Mutational analysis of a minibinder against a Meloidogyne C6 domain-containing protein

The target was a C6 domain-containing protein from Meloidogyne, or possibly one domain of it.

Target sequence: MTAMIAQPIPACAACSLTQLMLTPGNGMTSSTPIPSGIVTDQSGCSHLMVTCMALNGASVFMHFNINEGGPVSNPGSTLVTATLDCVGGQWMFQQGGIDRIINEINCQNEF

Starting binder sequence: SVEEQAQMARAYRQAIEELRRALRENPDSEKVRRAVREAYEVLRSIVEDFMENVEIEPEVEEEFEELEELLDELEEEIESN

Computed backbone of the complex, before any changes:
Amino acid sequence: MTAMIAQPIPACAACSLTQLMLTPGNGMTSSTPIPSGIVTDQSGCSHLMVTCMALNGASVFMHFNINEGGPVSNPGSTLVTATLDCVGGQWMFQQGGIDRIINEINCQNEF
Amino acid sequence: SVEEQAQMARAYRQAIEELRRALRENPDSEKVRRAVREAYEVLRSIVEDFMENVEIEPEVEEEFEELEELLDELEEEIESN
């Protein structure tokens, strides 16, 4: 009976894409975040890349959780990519020694 | 999973439509055409990598076939402007 308690799936492999809201772009001031497939590293832990693409040659910025800032990017960048790591069953972004749980991604375009 | 693949297909389709709109609204802009081409190449690479590494579920197979057709149409539109 106790064997059901020892499930072999580690928490760092228990994330899915459905845990993220990829906010659809409006085609003018925002573009749609583009997810990769989930990739498993050598330790069996999941990773996901999400890319923001600029519209009309504009600069693009990635934001998390509606109005939180995303990865550092330069003005004029037409692509921004973030790698999310599955930690404890949640997608996490690590930046500057700070870990954030990511539930939503949006791509803002500046013309 | 089917739900994950459907979510991916929807994001890819939306991105294609956004690029087509940018081209159609800016037909004489070389800057816009170049930006759309760069984004198209990245997007196509992402879609192809996904389709090569993931077995597409029968429920969404038609959607991914349509994506490949839309990408081809977008490339033709980029080249014709």
């Amino acid at each position: 009976m106790t064997a059901m308690i020892a499930q072999p799936i580690p928490a760092c492999a228990a994330c899915s894409l459905t845990q993220l809201m990829l906010t659809p772009g409006n085609g003018m001031t925002s573009s749609t975040p583009i997810p990769s497939g989930i990739v498993t590293d050598q330790s069996g832990c999941s990773h996901l890349m999400v890319t923001c693409m600029a519209l009309n040659g504009a600069s693009v910025f990635m934001h998390f959780n509606i109005n939180e800032g995303g990865p550092v990017s330069n003005p004029g960048s037409t692509l921004v990519t973030a790698t999310l790591d599955c930690v404890g069953g949640q997608w996490m972004f690590q930046q500057g020694g700070i870990d954030r749980i990511i539930n939503e991604i949006n791509c803002q375009n500046e013309f | 999973s089917v739900e994950e693949q459907a979510q991916m297909a929807r994001a890819y389709r939306q991105a294609i439509e956004e690029l087509r709109r940018a081209l159609r609204e800016n037909p004489d802009s070389e800057k816009v055409r170049r930006a759309v081409r760069e984004a198209y190449e990245v997007l196509r690479s992402i879609v192809e990598d996904f389709m090569e590494n993931v077995e597409i579920e029968p429920e969404v197979e038609e959607e991914f076939e349509e994506l490949e057709e839309l990408l081809d149409e977008l490339e033709e539109e980029i080249e014709s402007n």

All structures and outcomes reported here were computed with a structural model, and remain plausible predictions that no measurement has confirmed.

The first candidate carried E18Q in binder helix 1, where the glutamate had touched target G25, G27 and S31 and hydrogen-bonded to the backbone and side chain of T32. It came out ahead of the starting design in the prediction and became the current lead. Q18 kept the T32 bonds, added one to the target G25 backbone and reached L55, while binder Q14 gained a bond to target T32. A polar group probably suited this loop's exposed backbone, and the amide, which both donates and accepts hydrogen bonds, may have fitted better than glutamate.

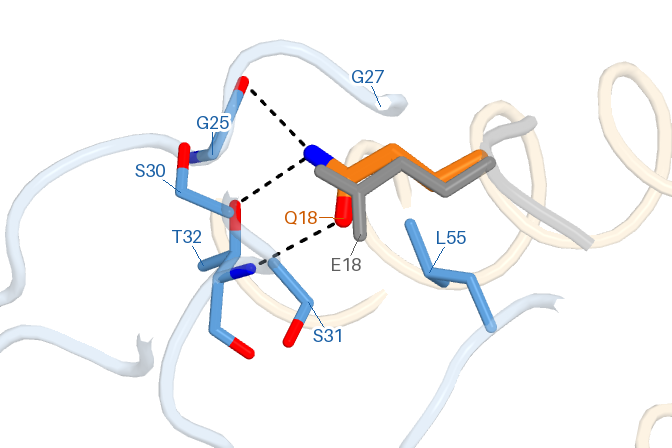
E18Q beside target G25, G27, T32 and L55, with the old side chain in gray, the new one in orange and target residues in blue. Each close-up shows one of several predicted models, with close polar atoms joined by dashes; some don't hold up in repeat predictions, and the text doesn't count them.

V32I enlarged a helix 2 valine that rested against target N56. The modelled interface deteriorated sharply, and the mutation was dropped. I32 still touched N56, but binder Q7 and Q18 lost their bonds to the target L20 and G25 backbones, and Q14 lost its packing against target T32. The local contacts did not explain these distant losses.

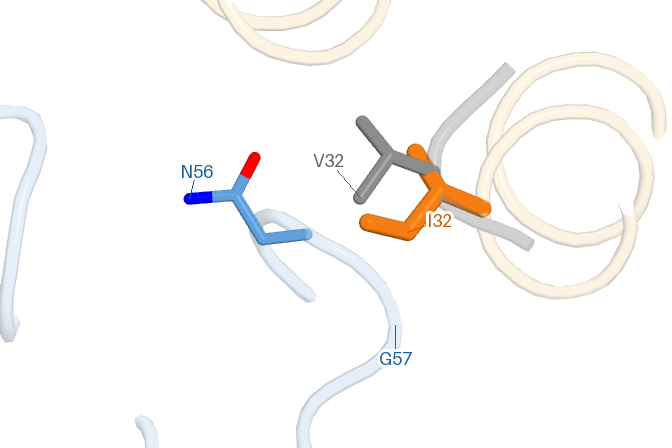
V32I near target N56 and G57.

L19M/K31R changed a helix 1 leucine that grazed target L55 and a helix 2 lysine that lay against target G57. The candidate was level with the current lead in the prediction and was not kept. Binder M19 and A35 engaged target L55, and R31 bonded to the target N56 backbone. Losses may have offset the gains, since binder M8 left target P35 and S36, and binder Q18 left L55.

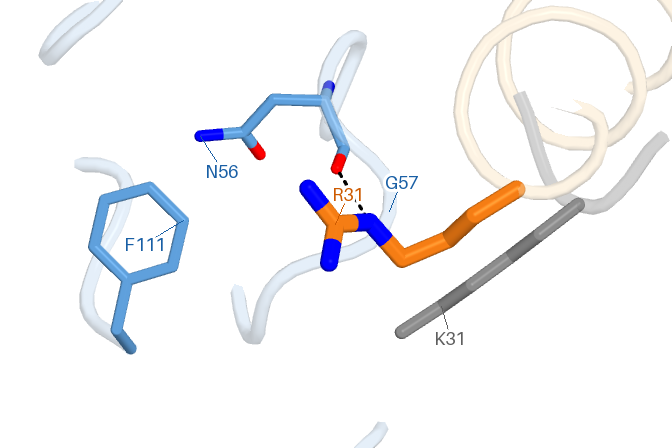
K31R with target N56, G57 and F111.

In Q7M/M8Y, both helix 1 residues had touched target L17; Q7 had also bonded to the target L20 backbone, and M8 had contacted target P35 and S36. The pair was predicted to stabilize the complex and joined E18Q in the current lead. M7 gave up the hydrogen bond and lay against target L17 and T18. Y8 kept the methionine's partners, extended to target G37 and bonded to the S36 backbone, while binder A11 gained contact with P35. A broad ring with a polar tip plausibly suited this loop, although the comparison could not divide the credit between the mutations.

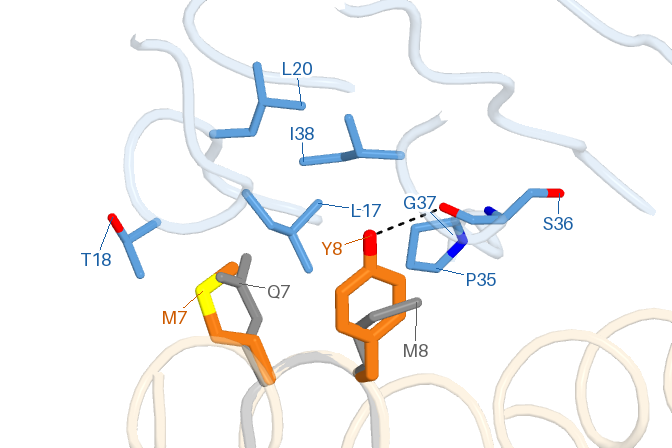
Q7M/M8Y among target L17, T18, L20, P35, S36 and G37.

E3A shortened a helix 1 glutamate that leaned on target T18. Predicted binding was essentially unchanged, and the current lead stood. Alanine scarcely reached T18, suggesting that this peripheral contact contributed little.

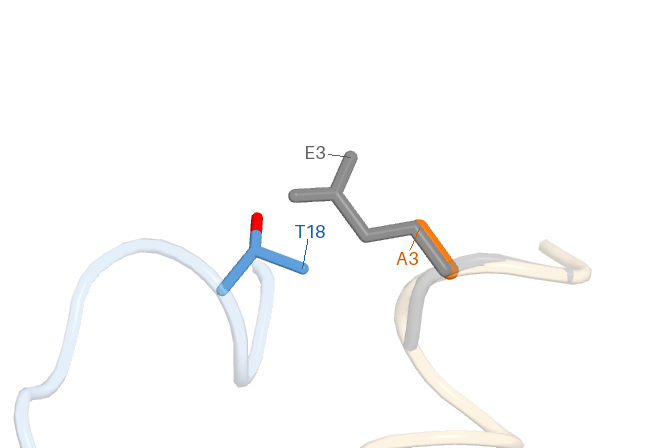
E3A next to target T18.

Q14Y replaced a helix 1 glutamine that touched target P24 and T32 and hydrogen-bonded to the latter. The result was a poorer predicted binder and was set aside. Tyrosine contacted both residues without forming the bond, and binder E4 lost its bond to target S16. The rigid ring probably could not place its hydroxyl where the flexible amide had met T32.

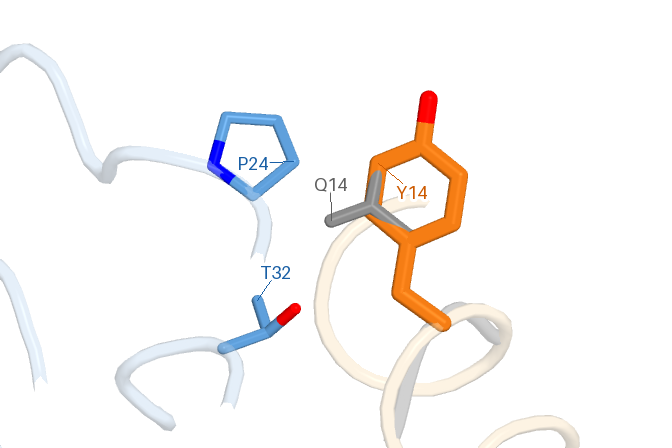
Q14Y with target P24 and T32.

E68L altered a helix 3 residue that had no persistent contact with the target. The candidate came out neither ahead nor behind in the prediction and was not adopted. Leucine also found no partner, as expected for a position outside the interface.

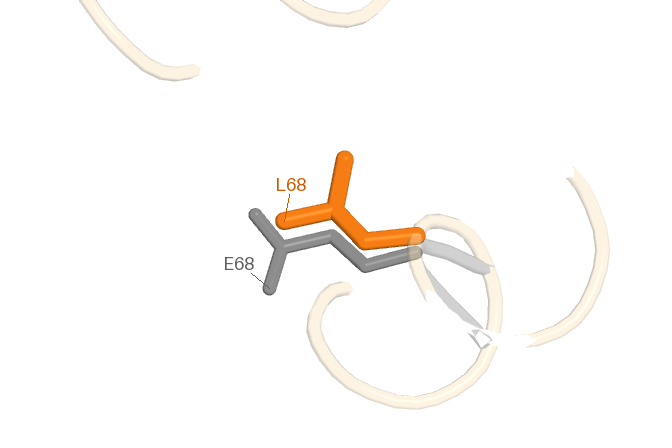
E68L, with no target residue close enough to be drawn.

V32I was then applied to the current lead, which now included Q7M/M8Y and whose valine still touched target N56. This time the modelled interface held steady, and valine was retained. I32 kept the N56 contact, and binder L43 regained contact with target I34. The earlier penalty therefore seemed not to reflect a general intolerance of isoleucine here.

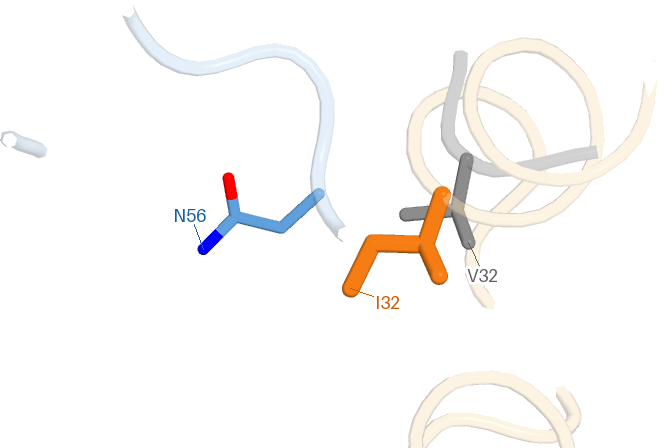
V32I beside target N56.

A39V added bulk to a helix 2 alanine that faced target M53. It made no appreciable difference to predicted stability and was not carried forward. V39 reached target L79 as well as M53, but binder V42 lost M53 and binder E4 lost its bond to target S16. The larger side chain may merely have redistributed packing across this hydrophobic strand surface.

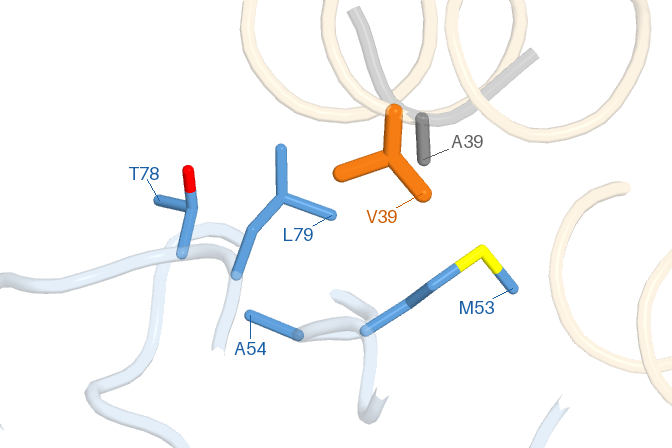
A39V with target M53, A54, T78 and L79.

R21Q/V32I changed the valine next to target N56 together with a helix 1 arginine that bonded to the target N26 backbone and lay along M28. The prediction placed it alongside the current lead, which stayed. I32 again touched N56, whereas Q21 only brushed target N26, G27 and M28. The arginine's contacts thus appeared dispensable.

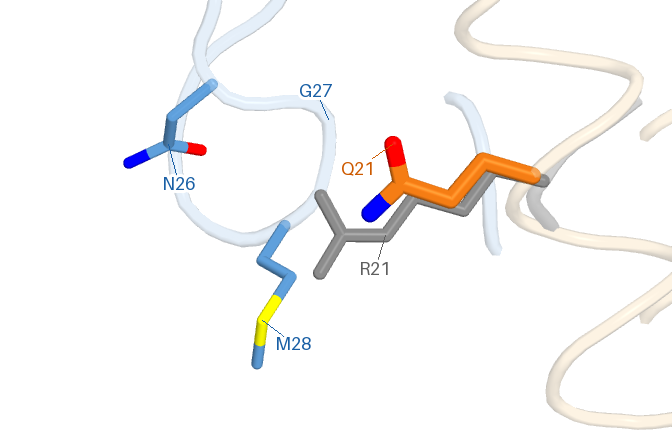
R21Q near target N26, G27 and M28.

Y8F removed the hydroxyl from the binder tyrosine that covered target L17, P35, S36 and G37 and bonded to the S36 backbone. It was predicted to destabilize the complex, so tyrosine remained. Phenylalanine preserved all the packing and lost only the hydrogen bond. This isolated the hydroxyl and suggested that its bond to S36 added something that the ring alone could not supply.

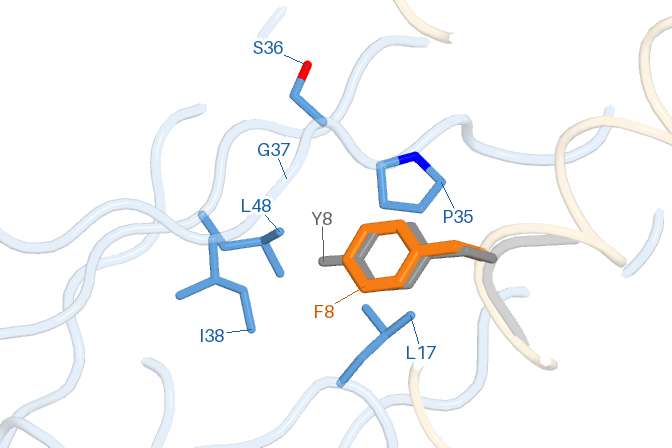
Y8F against target L17, P35, S36 and G37.

E3M/A22I placed hydrophobic residues in helix 1, where E3 had touched target T18 and A22 had only just reached target N56. It was a comparable predicted binder and was not retained. M3 kept the T18 contact, and I22 settled against target L55 and N56. Binder L19 and L43 gained contacts, but V32 lost target N56 and E4 lost its bond to target S16, so the changes may have cancelled out.

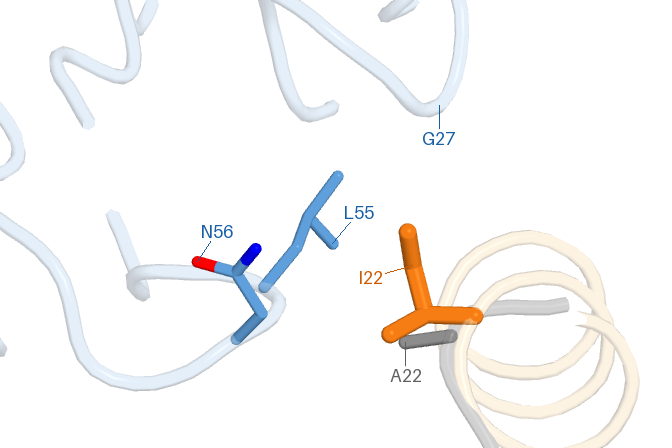
A22I with target G27, L55 and N56.

Q18D/V32A shortened the glutamine that bonded to target G25 and T32 and the valine that adjoined target N56. The modelled interface neither improved nor deteriorated, leaving the current lead in place. D18 kept the T32 bonds but not the G25 bond, and A32 still touched N56. Among other shifts, binder E25 reached target M28 and binder Q14 lost its T32 bond. Position 18 could apparently tolerate a negative charge, at least in this pairing, and its hold on T32 may have mattered more than the G25 bond.

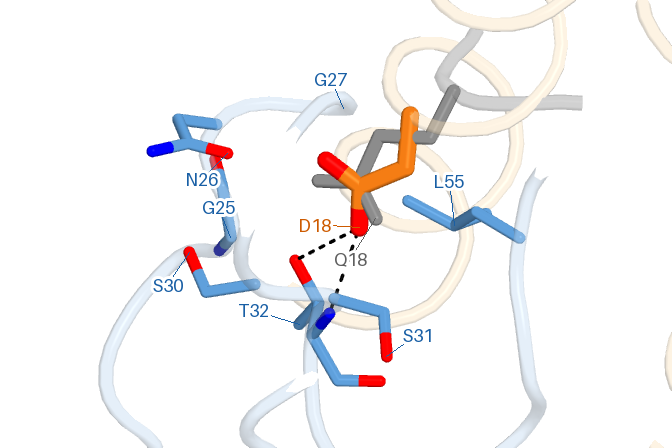
Q18D beside target G25, G27, S31 and T32.

V32Q put a longer, polar side chain in place of the helix 2 valine bordering target N56. The candidate matched the current lead in the prediction and was not taken up. Q32 stayed against N56 and added a hydrogen bond to the target L55 backbone. That bond may have done little more than replace one to water.

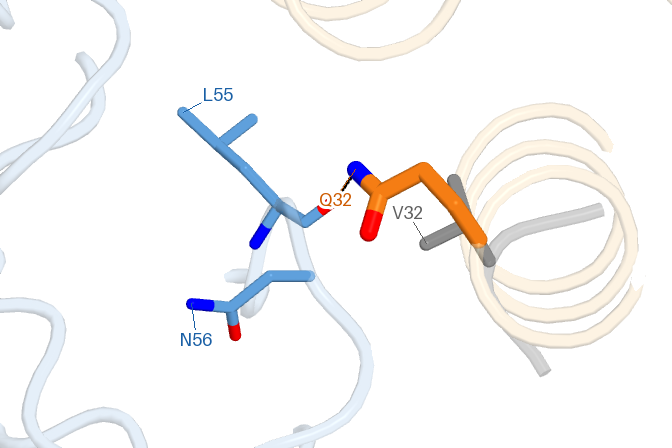
V32Q next to target L55 and N56.

Q18M/A39L replaced the helix 1 glutamine bonded to target G25 and T32, along with the alanine facing target M53. This candidate came out behind in the prediction and was discarded. M18 left target G25, G27 and T32 for M53, A54 and L55, while L39 touched target M53 and L79. Binder R21 lost target N26 and M28, and E4 lost its bond to target S16. Loss of the polar attachment to the loop was a likely cause, although an effect of A39L could not be excluded.

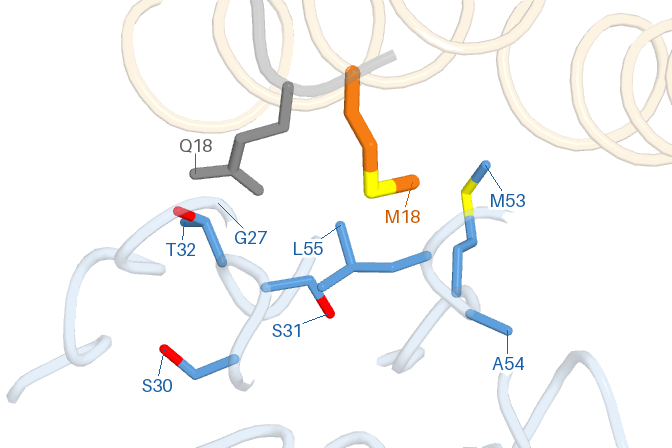
Q18M among target G27, T32, M53, A54 and L55.

R21Q alone removed the arginine that engaged target N26 and M28. Predicted stability stayed about the same, and arginine was kept. Q21 rested against target G27 instead, supporting the inference that the bond to the N26 backbone was not essential.

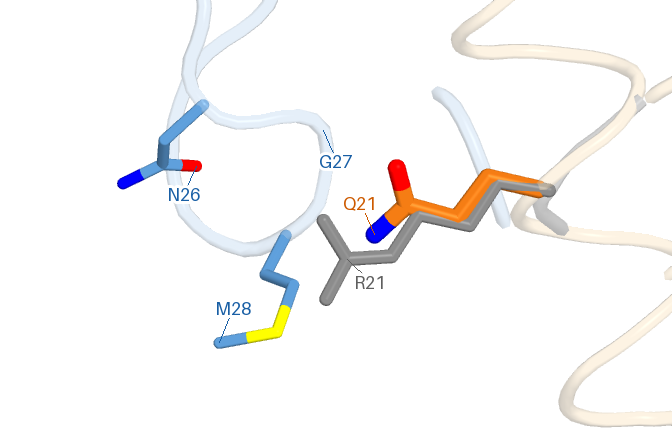
R21Q alongside target N26, G27 and M28.

A11F/R21Q combined that mutation with an aromatic replacement for a helix 1 alanine that sat against target P35. The modelled interface deteriorated, and neither mutation was kept. F11 spread over target L17, L22, T32 and P35, while Q21 made only glancing contacts. Binder E4 lost its bond to target S16 and its packing against L17. Because R21Q had been neutral alone, the phenylalanine was the likelier cause.

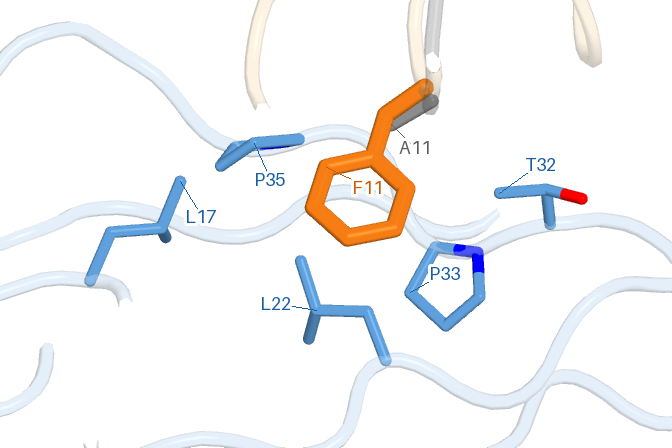
A11F with target L17, L22, T32, P33 and P35.

A11F was next made by itself, again replacing the alanine beside target P35. It too gave a poorer predicted binder, and alanine stayed. F11 contacted target L22, T32 and P35, and binder E38 gained a bond to target T78, but binder E3 and E4 no longer lay against target T18 and L17, respectively. The bulky ring probably wedged the start of helix 1 away from the target.

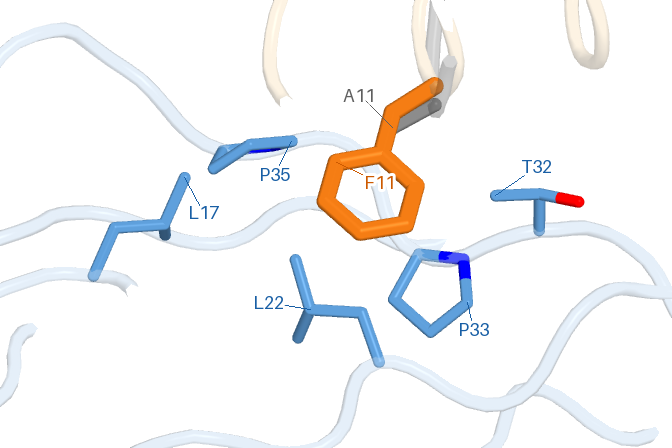
A11F near target L17, L22, T32 and P35.

E4Y exchanged a glutamate near the start of helix 1 that touched target S16 and L17 and hydrogen-bonded to S16 and the L17 backbone. The mutation was predicted to destabilize the complex severely and was rejected. Y4 lost all those contacts and merely skimmed target G37 and I38. Binder E3, A11 and Q14 also lost their packing against target T18, P35 and T32, respectively. The glutamate probably anchored this end of the helix, perhaps chiefly through the L17 backbone, since other candidates had lost the S16 bond without penalty.

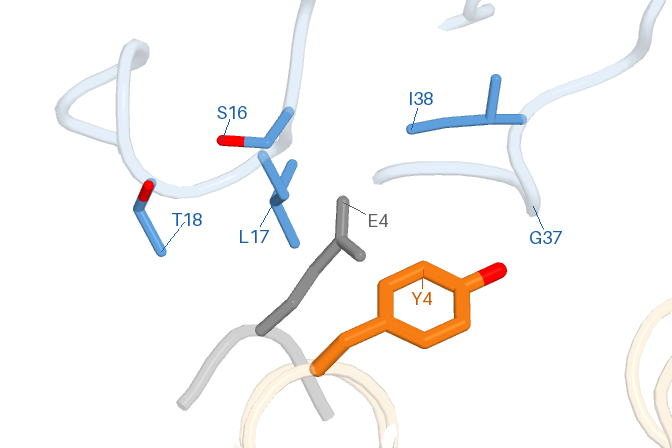
E4Y with target S16, L17, T18, G37 and I38.

The best design overall was Q7M/M8Y/E18Q. It came out far ahead of the starting design in the prediction, and its interface was modelled with confidence.

Final binder sequence: SVEEQAMYARAYRQAIEQLRRALRENPDSEKVRRAVREAYEVLRSIVEDFMENVEIEPEVEEEFEELEELLDELEEEIESN

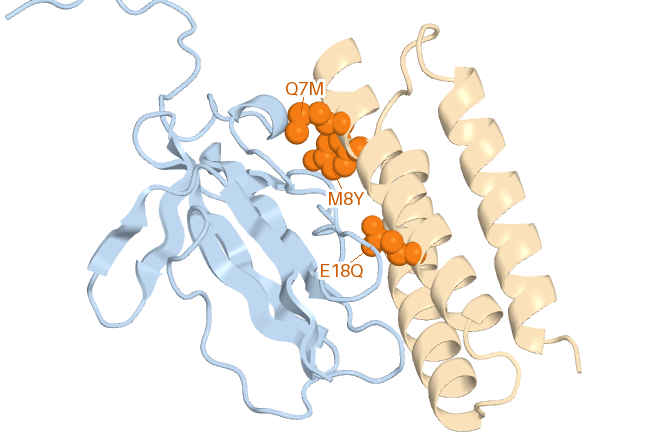
The whole final complex, with the target in pale blue, the binder in pale orange and the Q7M/M8Y/E18Q side chains as orange spheres.

Taken together, the predictions favored a binder whose first helix hydrogen-bonded to the target's loops. They favored glutamate at binder position 4 for target S16 and L17, tyrosine at 8 to cover target P35 through G37 and bond to the S36 backbone, and glutamine at 14 and a polar residue such as glutamine at 18 for target T32. Methionine at 7 was part of a favorable pair but was never tested alone, and position 11 appeared to need a small side chain. Binder Y12, A15, V42, L43 and I46 supplied hydrophobic packing against target I34, M53 and L79, although none was varied. Mutations at positions 3, 19, 21, 22, 31, 32, 39 and 68 brought no predicted gain. The changes to avoid were aromatic residues at 4, 11 or 14, removal of the hydroxyl at 8 and, probably, a hydrophobic residue at 18.